# Nanobody mutations against UPF0102 protein AN477_22195

The target is UPF0102 protein AN477_22195 from Alicyclobacillus.

Target sequence: MNDRQLLGRAGEEFVERYLGSCLGWNIVSRNWRCAAGELDLVAIEHECLVIVEVRTRRGIETGRAVEAVDRKKLRQLYRVIPFFLAAFQSLSQLPLRLDVVALHIEHWTVQELTHVRNALILDLLYS

Starting nanobody, numbered sequentially along the chain: QVQLVESGGGLVQPGRSLRLSCAASGYTISSDDVAWYRQAPGKQRELVASITSLGLTLYADSVKGRFTISRDNGKNTVYLQMNSLKPEDTAVYYCNVYRLQYWGQGTQVTVSS

In silico complex, binder last:
Amino acid sequence: MNDRQLLGRAGEEFVERYLGSCLGWNIVSRNWRCAAGELDLVAIEHECLVIVEVRTRRGIETGRAVEAVDRKKLRQLYRVIPFFLAAFQSLSQLPLRLDVVALHIEHWTVQELTHVRNALILDLLYS
Amino acid sequence: QVQLVESGGGLVQPGRSLRLSCAASGYTISSDDVAWYRQAPGKQRELVASITSLGLTLYADSVKGRFTISRDNGKNTVYLQMNSLKPEDTAVYYCNVYRLQYWGQGTQVTVSS
Repeated sequence: MNDRQLLGRAGEEFVERYLGSCLGWNIVSRNWRCAAGELDLVAIEHECLVIVEVRTRRGIETGRAVEAVDRKKLRQLYRVIPFFLAAFQSLSQLPLRLDVVALHIEHWTVQELTHVRNALILDLLYS
Repeated sequence: QVQLVESGGGLVQPGRSLRLSCAASGYTISSDDVAWYRQAPGKQRELVASITSLGLTLYADSVKGRFTISRDNGKNTVYLQMNSLKPEDTAVYYCNVYRLQYWGQGTQVTVSS
């Protein structure tokens, strides 16, 4: 695992703690995989199923991490989510949303956390 | 049986240093996320610093540059090195291990001139 991949894993671990300990969310799964791709974190906030995409960046920014969900990623999530719901049928009736948690990390220390709730862009899903 | 023991607190003058320890028995904390919290009389408990199992750290703004969280995998212990202590750092410090949902009993830190 290269340094970028290791940092991404560390960021996901950090966000899991943030969601569980700070927000009190119920963590359903971590790094869930299927043939269509993977989901970083899946959690429940009250009665809402939340897919959480974790983003990490280092050094000087060339853009905000909150702007990081692109069309490729949305298409991947669109393909993966039905597989997840099939595997977790008891959750399939819950309202579903996508959140992004972006971390700015320097020297293995989190400098800033940005949580964008309901980051789904509907126009991208129909393109 | 799992136990968490915080230690290293004490009475010190401003500008001095202390090193807190969170030691576990009956559970391997080096594979878990550990955080230090503190609570002063009449105030809410606040996060001071945390470290994930992979070594990613977070610090409260009030302690950045003065405090350092670290772990020693061989000793099953997480440390908080507290430098340049200020009276505002006076509090009971608690260790929390995420997956266990365990809190230690706390260790008192008092910084007074």

All structures and binding effects here are computed predictions, not measurements, and may be mistaken.

## Trial 1: L58P

Binder L58, in CDR2, rests against target F14 and V110. The modeled complex suggests that L58P greatly loosens binding relative to the parent sequence (the best design so far, here the starting one). No reliable pose emerges, and the mutation is dropped. Proline restricts the backbone, which may disturb the neighboring hydrogen bonds from binder T57.

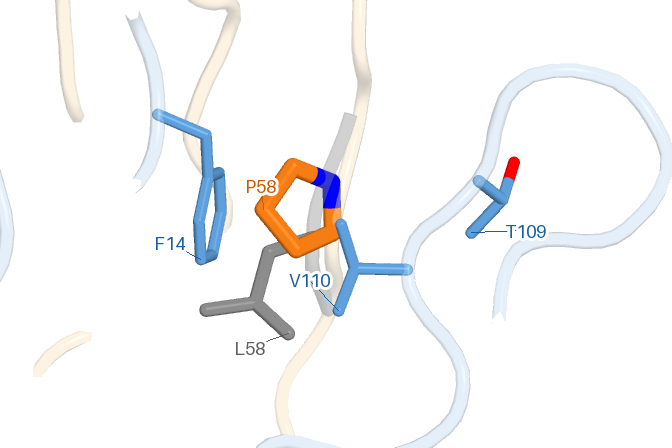
L58P is overlaid on the parent's pose near target F14, T109 and V110, with the old side chain gray, the new one orange and target residues blue. Here and below, any dashes link polar atoms that lie close in one sampled model; the discussion ignores those that don't recur across predictions.

## Trial 2: L58V

Valine now replaces the same leucine beside target F14 and V110. The binder bearing L58V is predicted to stick better than the parent sequence. Valine touches the same two residues, keeping the patch hydrophobic, so the contacts alone do not explain the gain. L58V joins the parent sequence.

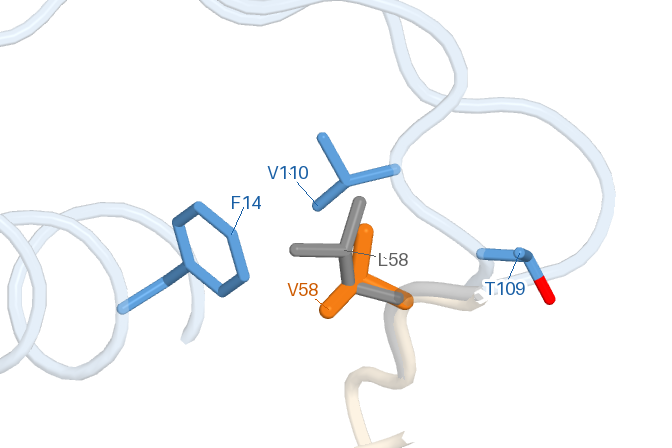
L58V is shown with target F14, T109 and V110.

## Trial 3: Y98K

Binder Y98, in CDR3, lies against target R17. With Y98K in place, the binder is expected to bind far more loosely. The model cannot place it with confidence. Lysine probably fails because it trades an aromatic ring for a positive charge beside an arginine. Y98 stays.

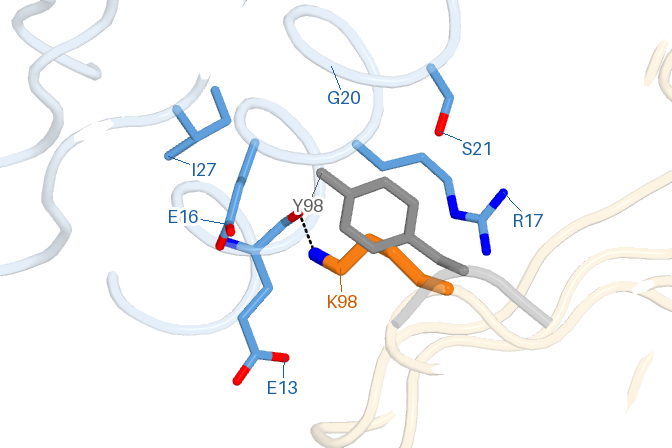
Y98K is shown with target E16, R17 and nearby residues.

## Trial 4: R99E

Binder R99, in CDR3, forms a salt bridge with target E16 but sits near the like charge of target R30. Modeling suggests that R99E weakens binding sharply. No dependable pose is found. Glutamate might suit R30, but losing the bridge and facing E16 with another acid likely costs more. R99 stays.

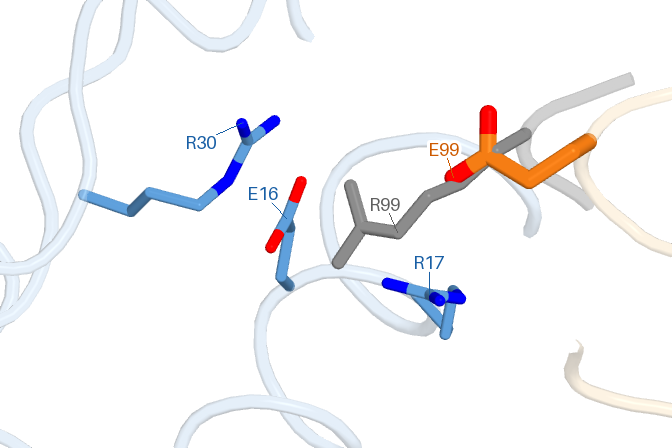
R99E is shown with target E16, R17 and R30.

## Trial 5: D33N

Binder D33, in CDR1, touches target R17 and holds its negative charge near target E13. The binder bearing D33N is predicted to stick far better than the parent sequence.

N33 packs against both residues, hydrogen bonds to both through its backbone, and adds another hydrogen bond to R17. Target R17 also gains bonds from binder Y37 and the backbone of binder N96, while losing one from binder S50. The likely lesson is that a neutral amide removes the repulsion from E13 while keeping aspartate's size and polarity. D33N is carried forward.

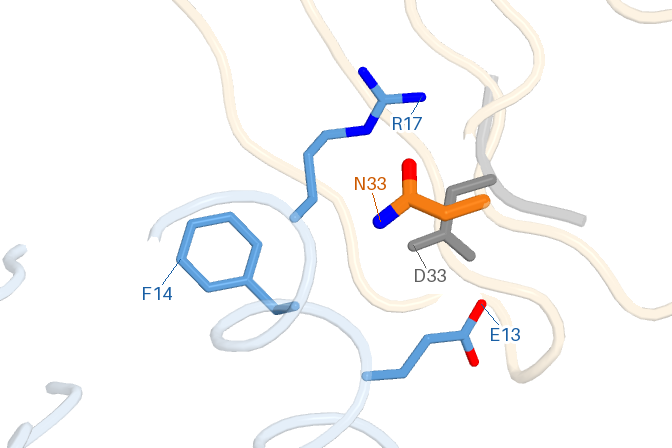
D33N is shown with target E13, F14 and R17.

## Trial 6: Y98W

Binder Y98 now hydrogen bonds to target E16 and packs against E16 and R17. Once Y98W is introduced, the binder is expected to bind much more loosely. Its placement becomes uncertain. Tryptophan is still aromatic, but it is bulkier and lacks the hydroxyl, so it may fit this spot poorly. Tyrosine is retained.

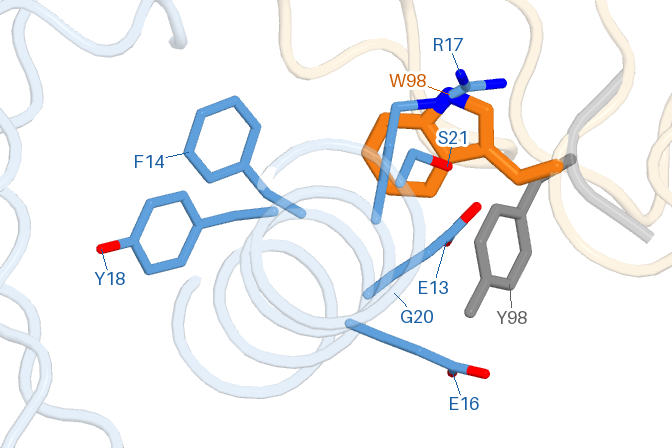
Y98W is overlaid on the parent's pose near target E16, R17 and their neighbors.

## Trial 7: L54Q

Binder L54, in CDR2, leans on target R9 and A10. The model suggests that L54Q loosens binding greatly. It yields no trustworthy pose. A polar amide is probably a poor cover for the methyl group of A10 and the hydrocarbon stem of R9. L54 stays.

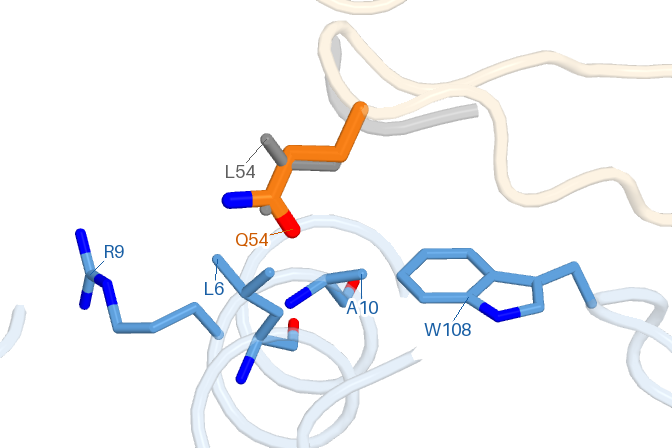
L54Q is overlaid on the parent's pose near target L6, R9, A10 and W108.

## Trial 8: D32S+T57S+V58I

Binder D32, in CDR1, only grazes target E13, and binder V58 contacts target F14 and V110. Binder T57 pairs backbone to backbone with target W108 and V110, with further hydrogen bonds to the W108 backbone and to T109. The binder bearing D32S+T57S+V58I is predicted to stick far worse than the parent sequence.

All three new residues keep the old contacts, although the backbone bond from binder N96 to target R17 disappears. This hardly explains so large a drop, and no one mutation can be blamed. All three are discarded.

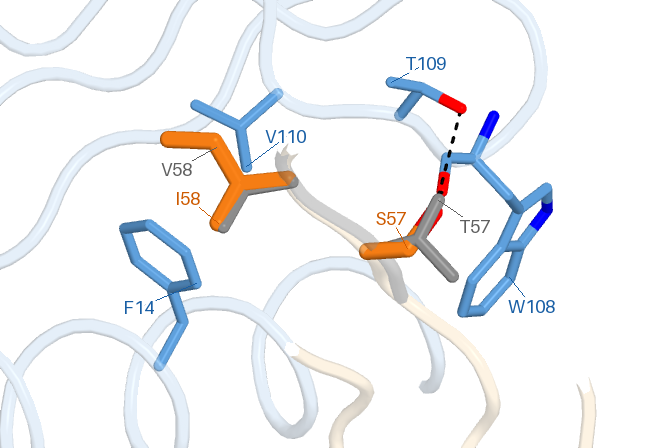
T57S and V58I are shown with target F14, W108, T109 and V110.

## Trial 9: N96Y

Binder N96, in CDR3, hydrogen bonds to target R17 through both backbone and side chain. With N96Y, the binder is expected to bind far more loosely. No convincing pose remains. A large ring probably crowds the polar groups gathered around R17. N96 is kept.

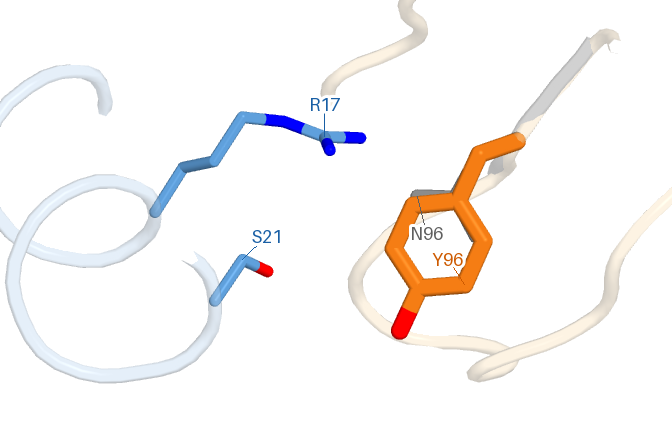
N96Y is overlaid on the parent's pose near target R17 and S21.

## Trial 10: T57S

This mutation alters only binder T57, which bonds to target W108, T109 and V110. The modeled complex suggests that T57S leaves binding about unchanged.

Serine keeps the backbone pairing with W108 and V110 but loses the other hydrogen bonds, so the pairing seems to matter most. The drop in trial 8 therefore probably involves D32S, V58I or the combination. The parent sequence keeps T57.

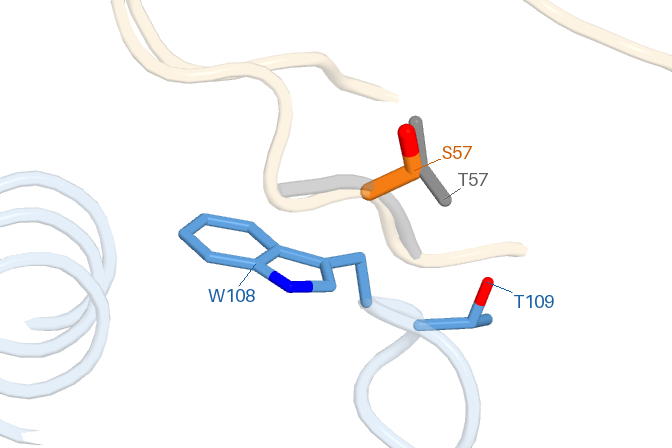
T57S is shown with target W108 and T109.

## Trial 11: N33F

Binder N33 packs against and hydrogen bonds to target E13 and R17. The binder bearing N33F is predicted to stick much worse than the parent sequence. The model settles on no firm pose. A bulky ring that cannot hydrogen bond is likely out of place between two charged residues. N33 stays.

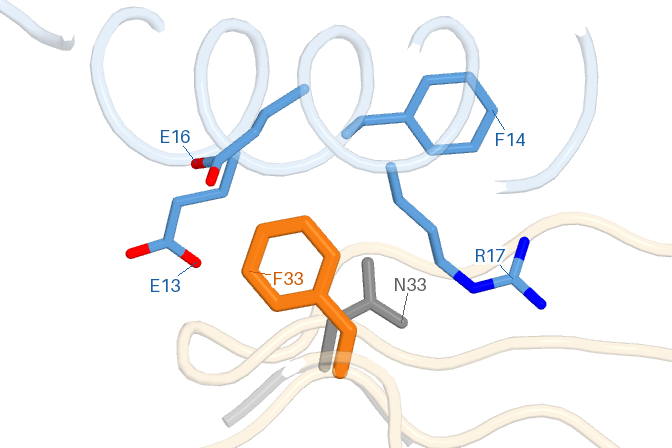
N33F is shown with target E13, F14, E16 and R17.

## Trial 12: L56M

Binder L56, in CDR2, nestles among target A10, F14, I105, W108, T109 and V110. Once L56M is introduced, the binder is expected to bind far more loosely. No reliable complex results. Methionine is also hydrophobic, which suggests that this pocket selects for leucine's particular shape. L56 stays.

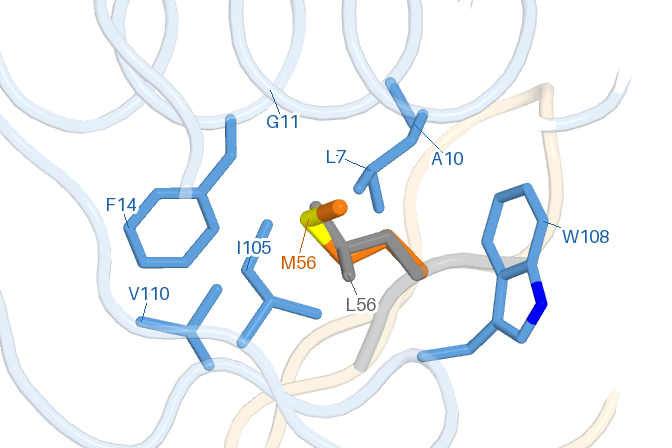
L56M is shown with target A10, F14, I105, W108, V110 and nearby residues.

## Trial 13: S31N+V58F+Q101N

Binder S31 in CDR1 and Q101 in CDR3 make no lasting contact with the target, while binder V58 touches target F14 and V110. Modeling suggests that S31N+V58F+Q101N tightens binding relative to the parent sequence.

Neither asparagine engages the target steadily, and F58 meets the same two partners as valine. An aromatic ring could pack well against F14, but the gain cannot be assigned to any single mutation. All three enter the parent sequence.

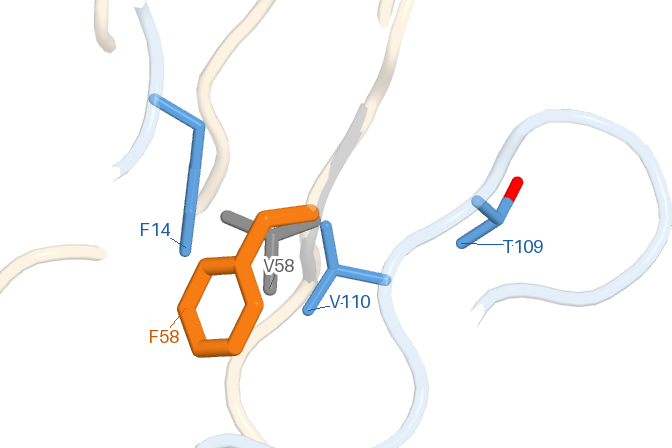
V58F is shown with target F14, T109 and V110.

## Trial 14: D32F+S50Y+R99K

Binder D32 brushes target E13, and binder S50, in CDR2, brushes target F14 and R17. Binder R99 forms its salt bridge with target E16 and lies against target R30. The binder bearing D32F+S50Y+R99K is predicted to stick far worse than the parent sequence.

Its pose is unresolved. Two new rings may crowd the target helix, or lysine may bridge to E16 less well, and this trial cannot separate those causes. None is kept.

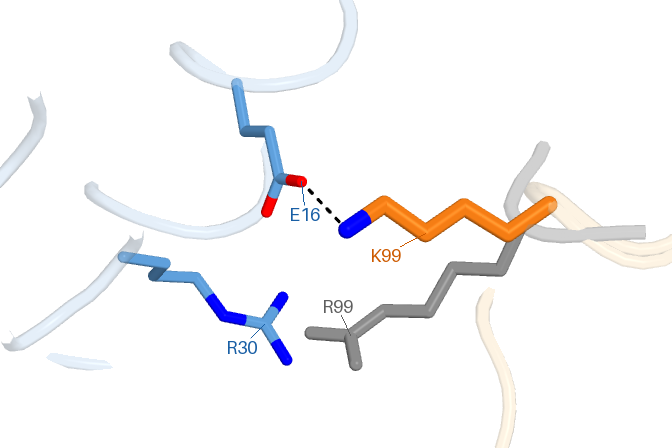
R99K is shown with target E16 and R30.

## Trial 15: Y98V

Binder Y98 hydrogen bonds to the backbone of target E16 and packs against E16 and R17. With Y98V, the binder is expected to bind much more loosely.

Valine reaches only R17. Binder N33 gains a bond to the target E13 backbone but loses its bonds to R17, and binder A35 no longer touches R17. Tyrosine thus seems both to reach E16 and to support the network around R17. It is retained.

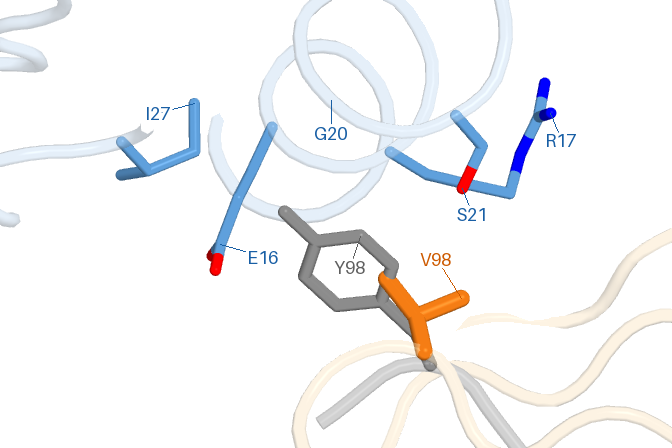
Y98V is shown with target E16, R17, G20, S21 and I27.

## Trial 16: G55E+L56I+Y98N

Binder G55, in CDR2, skims target W108, and binder L56 fills the pocket lined by target A10, I105, W108, T109 and V110. Binder Y98 contacts target E16 and R17. The model suggests that G55E+L56I+Y98N greatly loosens binding.

No credible pose is found. Positions 56 and 98 have already appeared sensitive, and replacing glycine may strain the loop, but the individual effects are unknown. The parent sequence stands.

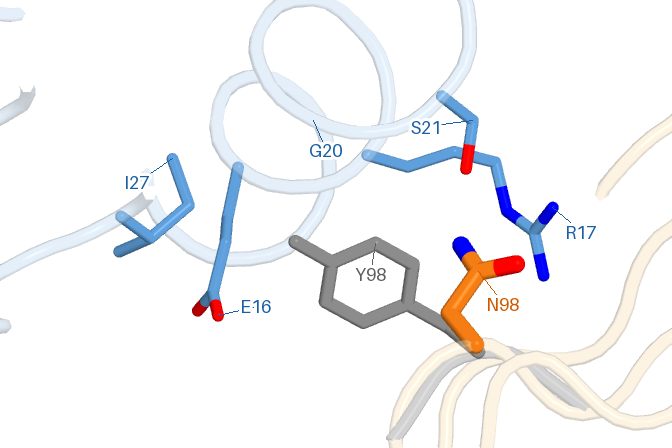
Y98N is overlaid on the parent's pose near target E16, R17 and their neighbors.

## Trial 17: N33G+S53A+L54I

Binder N33 engages target E13 and R17, binder S53 in CDR2 bonds to E13 through backbone and side chain, and binder L54 touches target L6 and A10. The binder bearing N33G+S53A+L54I is predicted to stick far worse than the parent sequence.

G33 and A53 keep only their backbone bonds to E13, and binder N96 loses its backbone bond to R17. I54 adds contacts with target R9 and W108. The lost polar contacts plausibly outweigh the extra packing, though no mutation is isolated here. The set is discarded.

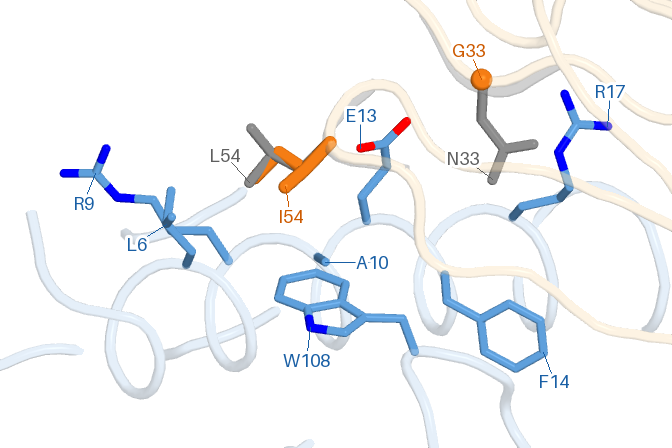
L54I and N33G are shown with target L6, R9, A10, E13, R17 and W108.

## The final design

The best design comes from trial 13. It differs from the start by S31N+D33N+L58F+Q101N and is predicted to bind far better, with a confidently modeled interface.

Final sequence: QVQLVESGGGLVQPGRSLRLSCAASGYTISNDNVAWYRQAPGKQRELVASITSLGLTFYADSVKGRFTISRDNGKNTVYLQMNSLKPEDTAVYYCNVYRLNYWGQGTQVTVSS

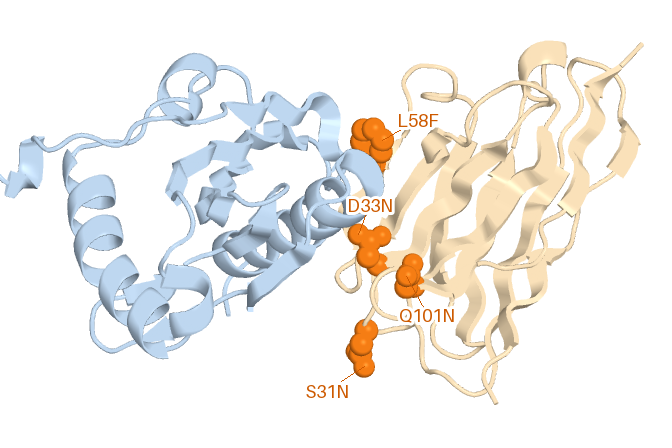
The whole final complex shows the target in pale blue and the binder in pale orange, with side chains that differ from the start as orange spheres.

## What this target wants from a binder

Along the target helix bearing E13, E16 and R17, the predictions favor well-fitted polar partners. Neutral asparagine at binder position 33 gives the largest gain, engaging E13 and R17. Binder S53 also bonds to E13, while binder Y37 and N96 bond to R17. Tyrosine at binder position 98 outperforms every replacement tried, and arginine at 99 supplies the salt bridge to E16.

On the neighboring nonpolar surface, the predictions favor leucine at binder positions 54 and 56, both against target A10, and a hydrophobic residue at 58 against target F14 and V110. Valine and phenylalanine each appear there in improved designs. Binder position 57 pairs its backbone with target W108 and V110 and accepts threonine or serine.

The predictions disfavor acids at binder positions 33 and 99, large rings at 33 and 96, a polar side chain at 54 and proline at 58. Even conservative swaps such as L56M and Y98W are predicted to be costly, so shape appears to matter here as well as chemical class.